Designing a minibinder for a MarR-type helix-turn-helix protein

How does a small helical protein grip a surface crowded with arginines? Charged side chains are already comfortable in water, so a partner must replace the water it displaces with well-placed contacts. This site, on an HTH MarR-type domain-containing protein from Actinomycetes, mixes its arginines with other polar groups and some nonpolar surface. The starting binder has 71 residues. All structures and binding effects here are computed, and no binder has been made or tested.

Target sequence: MSRYAVPPESPFALLPDDEIRAWYAFMKVQLRLRYEMNTQLRRDSGISLVDYDVLVALTSESTGTMALSDLAIRIGAERSRVSHQTRRMAARRWVTLHPRPDDRRITDVALTDDGRAMLVQASPAHIDFVRSVFLEALSPRQAAELSDVFERVFDRLIDRGTLPRPVDRP

Starting binder: GVDYPAAEREIMRVARTGSVEAARDLLFDILEPAEDSGNFEKYLEAKAFYSVVSPLLKEIAAEKEAEEERQ

Folding the sequences together gives this model.
Amino acid sequence: MSRYAVPPESPFALLPDDEIRAWYAFMKVQLRLRYEMNTQLRRDSGISLVDYDVLVALTSESTGTMALSDLAIRIGAERSRVSHQTRRMAARRWVTLHPRPDDRRITDVALTDDGRAMLVQASPAHIDFVRSVFLEALSPRQAAELSDVFERVFDRLIDRGTLPRPVDRP
Amino acid sequence: GVDYPAAEREIMRVARTGSVEAARDLLFDILEPAEDSGNFEKYLEAKAFYSVVSPLLKEIAAEKEAEEERQ
């Protein structure tokens, strides 16, 4: 088996049964959901999930602009990955990149009208897809409980992980 | 598909002889077609390749930074 192949078993198989079941359920859903979201966006809108996440994050800012490092934290991706992606998005005119004159180590990423239009165009089909495969499986009570659980887990990730708390928008 | 052993060798060569930033760009350029292929196995292979190569690039970046500070 190539060392680049996905292992057939999770290293988490040593957990107690109830924790194993919860972990595998979470991993299957998030892995498959992200894959299917990316596939849907490519098919329906010609953009990737990472493109979409960047556009959403920038639209959530009142100025339409974020420092690249803040953007990376917001979408939960490494700065170098976001740097690469935003350069490709700039070539497609969806964003512009502005190194700060007073500190060239900081680059601001700004949403363009074309980027905003792409987000508006892509969102209805994407939202319908997410509702169809995920949200419609939940009762209102289950959605509320899921929010509570993930907020608690997210807080632990911030406390014990390596990334700072992003400035989130609802 | 992608010849991942060959891709890793070229990425590492670029990182060592050029810049780690250029090596990361090459890594992401190699990953994107596999990630966007509409094939779940290729998607997972790309994720696995990233998980192997990205830490290696971080190590090289740290080594280069340490050498620059000593000089």

Each mutant is built on the current lead, the best design so far, and compared with it.

1. Does K58R help or hurt predicted binding? Neither. In the binder's third helix, K58 forms a salt bridge with target E78, whereas arginine only grazes that residue. The bridge therefore seems to contribute little, and the starting design remains the current lead.

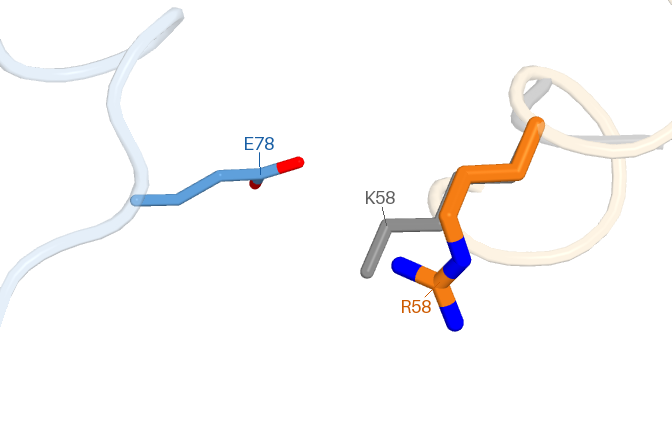
K58R beside target E78, with the old side chain in gray, the new one in orange and the target residue in blue. Only one of the repeated predictions is pictured each time, with dashes for its possible hydrogen bonds; the text follows the consensus of the predictions, so the two can differ.

2. After E32Y, is the binder expected to bind more or less avidly? Apparently neither; predicted binding looks unchanged. Binder E32, in the second helix, gives up a salt bridge with target R88, and the tyrosine lies against target H84 and R88 instead. Contacts appear elsewhere with target S80 and E78, while the first helix loses some with target R3 and Y4. Gains and losses may cancel, and the lead keeps E32.

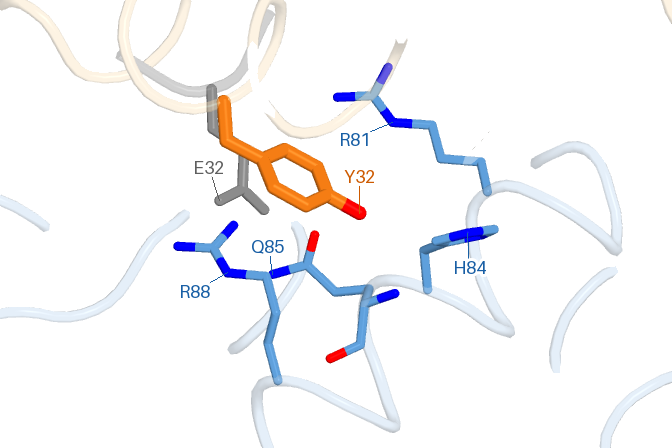
E32Y with target R81, H84, Q85 and R88.

3. Does A48N give better predicted affinity than the current lead has? No, about equal affinity. Binder A48, in the third helix, rests against target Y4, but asparagine finds no lasting partner. The first helix again loses contacts with target R3 and Y4, which suggests that this end of the interface can loosen at little cost. The replacement is not kept.

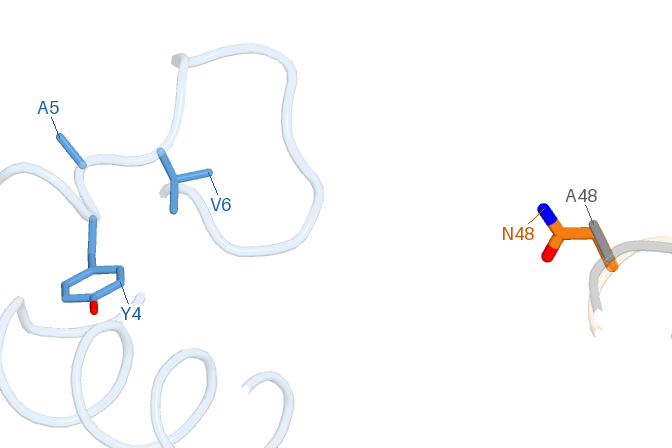
A48N with target Y4, A5 and V6.

4. Is the E35K mutant an improvement in modelled binding? No, a large regression. Binder E35, in the second helix, makes a salt bridge with target R81. The mutant cannot be placed reliably on the target, so its contacts are unknown. A likely explanation is that lysine turns attraction into repulsion beside an arginine. E35 stays.

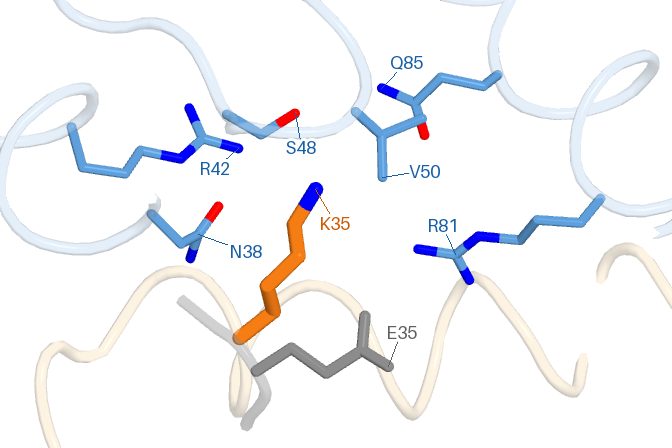
E35K laid onto the earlier design's pose, with target N38, R42, R81 and Q85 among the residues shown.

5. Do E35I and F40E together help or hurt predicted binding? They hurt. In the lead, E35 pairs with target R81, and F40, in the third helix, nestles against target L31, R32 and Y35. No dependable bound arrangement emerges for the mutant. Isoleucine cannot form a salt bridge, and glutamate is a poor substitute for a nonpolar ring, so either could be responsible. Both are dropped.

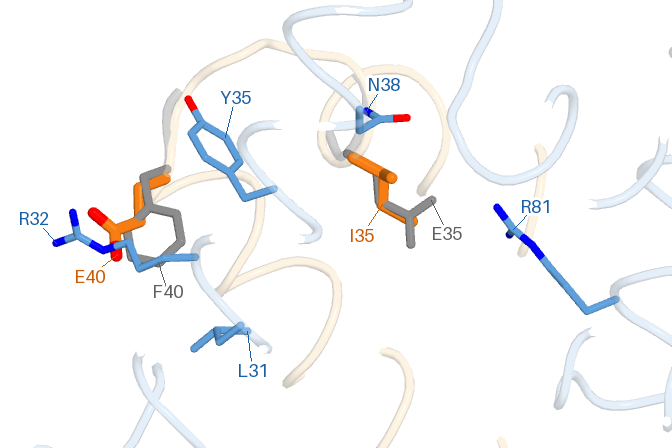
E35I and F40E laid onto the earlier design's pose, with target L31, R32, Y35, N38 and R81.

6. With F49D and S54R, does the modelled binder hold on more or less avidly? Far less avidly, it seems. In the lead's third helix, F49 sits against target Y4 and S54 just brushes target E78. The mutant's placement is uncertain. Aspartate may spoil aromatic packing, or the long arginine may fit badly, but their effects cannot be separated. Neither is carried forward.

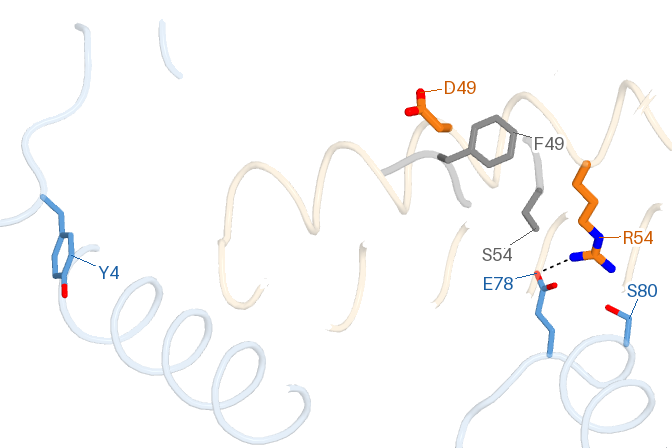
F49D and S54R with target Y4, E78 and S80.

7. Does F28W give better computed affinity than the current lead has? Yes, better affinity. Binder F28, in the second helix, lies against target S80, R81 and H84. Tryptophan keeps these contacts, reaches target E78 and adds a hydrogen bond to target S80. Binder R24 and Y50 also settle against target S80 and E78, respectively. A broader ring bearing a hydrogen-bond donor plausibly suits this polar patch. The mutant becomes the current lead.

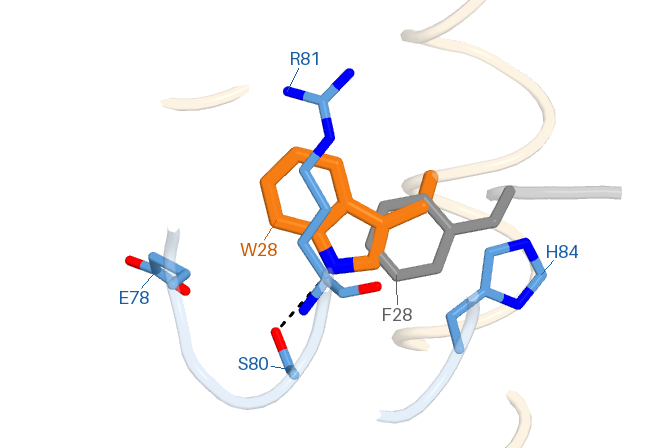
F28W with target E78, S80, R81 and H84.

8. Does the mutant carrying D25Q and F40L improve predicted binding? No, it is a regression. At binder position 25, in the second helix, glutamine preserves the packing and hydrogen bond with target H84 but loses the salt bridge to target R87. Binder F40 now rests on target M27 and L31, and leucine keeps these and adds target Y24. Binder R24 loses touch with target S80. The missing charge is a reasonable suspect, although neither replacement is tried alone. The lead is unchanged.

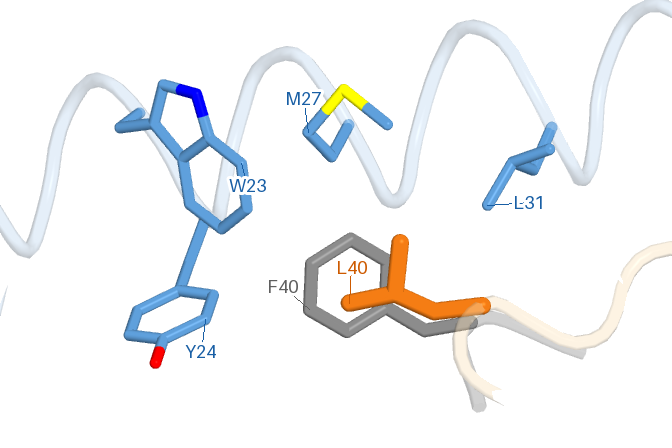
F40L with target W23, Y24, M27 and L31.

9. Are S37V and E45D predicted to help or hurt binding? They hurt badly. Binder S37, in the loop between the second and third helices, only skims target Y35, while binder E45, in the third helix, leans on target V6. No trustworthy pose is found for the mutant, and these modest contacts do not explain so large a loss. Valine might strain the loop, or aspartate might weaken the helix. Both are discarded.

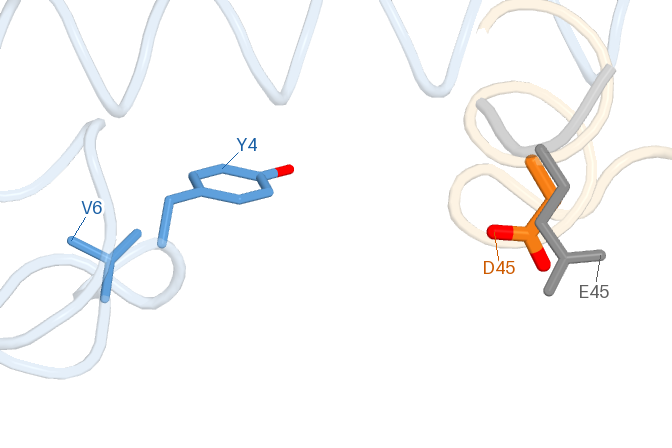
E45D with target Y4 and V6.

10. After R24F and L31N, is binding expected to be more or less avid? More avid, it seems. Both replacements lie in the binder's second helix. Phenylalanine touches target S80 as arginine did, and binder position 31 has no steady target contact before or after. Binder E32 and D36 gain salt bridges to target R81, with E32 also packing against it, while binder Y50 loses a hydrogen bond to target E78. Removing a positive charge may help near so many arginines, but the credit belongs to the pair. Both enter the current lead.

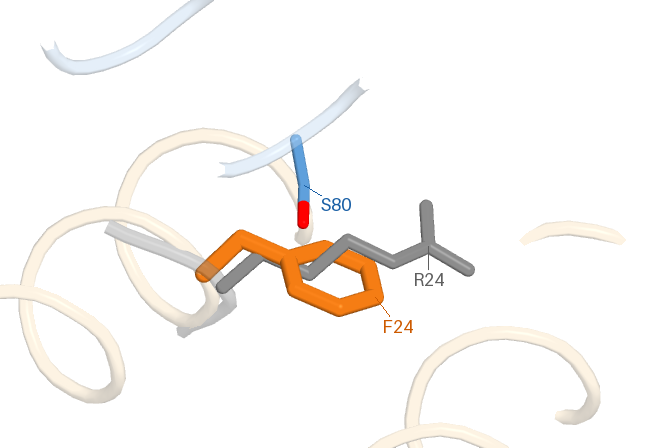
R24F with target S80.

11. Does E32D give better predicted affinity than the current lead has? No, far poorer affinity. Aspartate retains the salt bridges with target R81 and R88 but no longer packs against R81. Binder E21 and W28 lose packing with target R87 and E78, respectively, and binder D25 loses its hydrogen bond to target H84. New contacts form with target Y35, N38 and R42. The shorter side chain may shift the binder as it reaches for its partners. E32 stays.

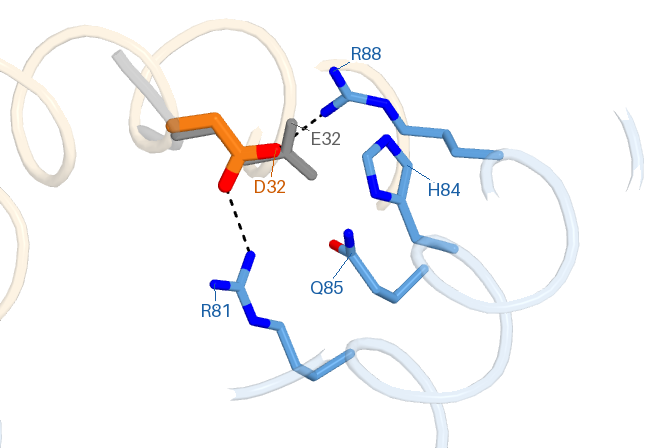
E32D with target R81, H84, Q85 and R88, the old binder laid onto the new pose.

12. Is the L44Q mutant an improvement in computed binding? Yes, an improvement. Binder position 44, in the third helix, touches target V6 as either leucine or glutamine, so the contacts do not explain the gain. A polar side chain may simply be more comfortable here if it is partly exposed to water. Q44 joins the current lead.

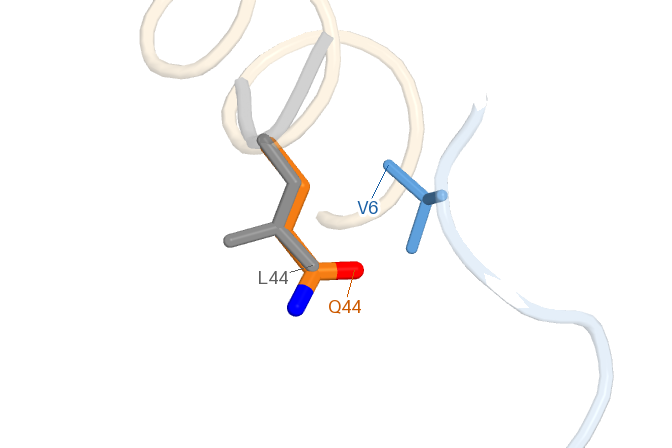
L44Q with target V6.

13. Do E32D and S37K together help or hurt modelled binding? They hurt greatly. In the lead, E32 lies along target R81, forms salt bridges with target R81 and R88, and hydrogen-bonds to target H84. Binder S37, in the loop, scarcely reaches target Y35. The mutant's position on the target is unresolved. The earlier result makes the shortened acid a suspect, though an added positive charge could also contribute. Neither replacement is kept.

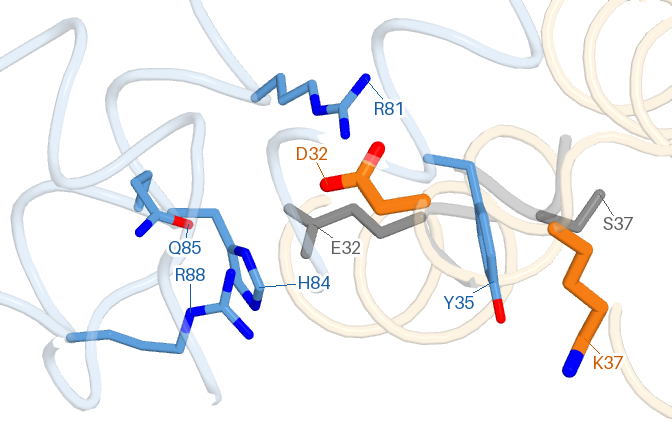
E32D and S37K laid onto the earlier design's pose, with target Y35, R81, H84, Q85 and R88.

14. With E32D alone on the current lead, is predicted binding more or less avid? Much less avid, it seems. Aspartate holds the salt bridge to target R81 but loses the packing there, the bridge to target R88 and the hydrogen bond to target H84. Binder D36 and K47 also lose their bridges to target R81 and E78, respectively. E32D thus causes a large loss without S37K. Since uncharged tyrosine is tolerated here in the starting design, reach may matter more than charge alone. The lead retains E32.

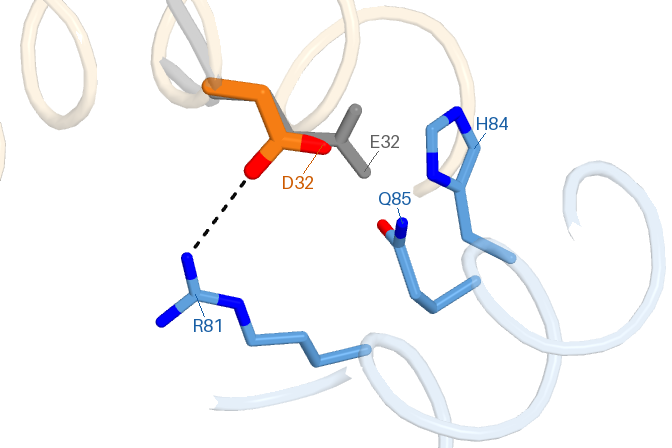
E32D with target R81, H84 and Q85, the old binder laid onto the new pose.

15. Do A23G and F40M give better predicted affinity than the current lead has? Yes, better affinity. Binder position 23, in the second helix, makes no persistent target contact either way. Methionine at binder position 40 keeps target M27 and L31 and extends to target Y24. Its flexible chain may mould well to this nonpolar patch. However, leucine reaches the same residues in a mutant that fares worse, and the glycine's effect is not isolated, so methionine cannot take sole credit. Both replacements are kept.

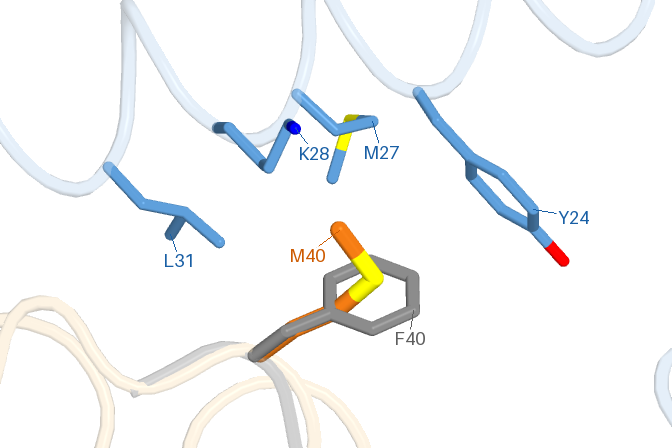
F40M with target Y24, M27, K28 and L31.

This last mutant is the best design overall, carrying A23G, R24F, F28W, L31N, F40M and L44Q. Its predicted binding is far better than that of the starting design, and its interface is modelled with confidence.

Final binder: GVDYPAAEREIMRVARTGSVEAGFDLLWDINEPAEDSGNMEKYQEAKAFYSVVSPLLKEIAAEKEAEEERQ

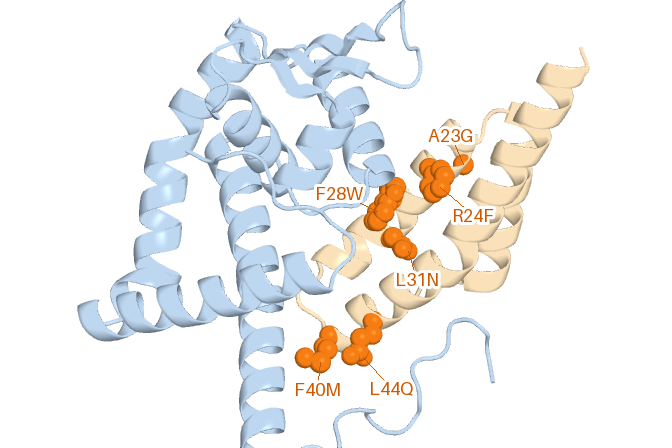
The final complex, with the target in pale blue, the binder in pale orange and the side chains that differ from the start as orange spheres.

What does this target want from a binder? The predictions favor an acidic second helix facing its arginines, with binder E21 and D25 meeting target R87, binder E32, E35 and D36 gathering around target R81, and E32 also reaching target R88. Among these acids, they favor tryptophan at binder position 28, spanning target E78, S80, R81 and H84. In the third helix, nonpolar surface from binder M40 and Y43 covers target M27 and L31, binder A48, F49 and V52 meet target Y4, and glutamine is preferred to leucine at position 44. Binder F24 with N31, and G23 with M40, are supported only as pairs.

The predictions argue most clearly against reversing the charge of binder E35 or shortening binder E32 to aspartate. Less directly, the paired replacements caution against neutralizing binder D25, putting acids at its packing positions 40 and 49, or changing its S37 and E45 together. On this surface, negative charge appears most useful on a side chain that reaches its partner while the neighboring contacts stay in place.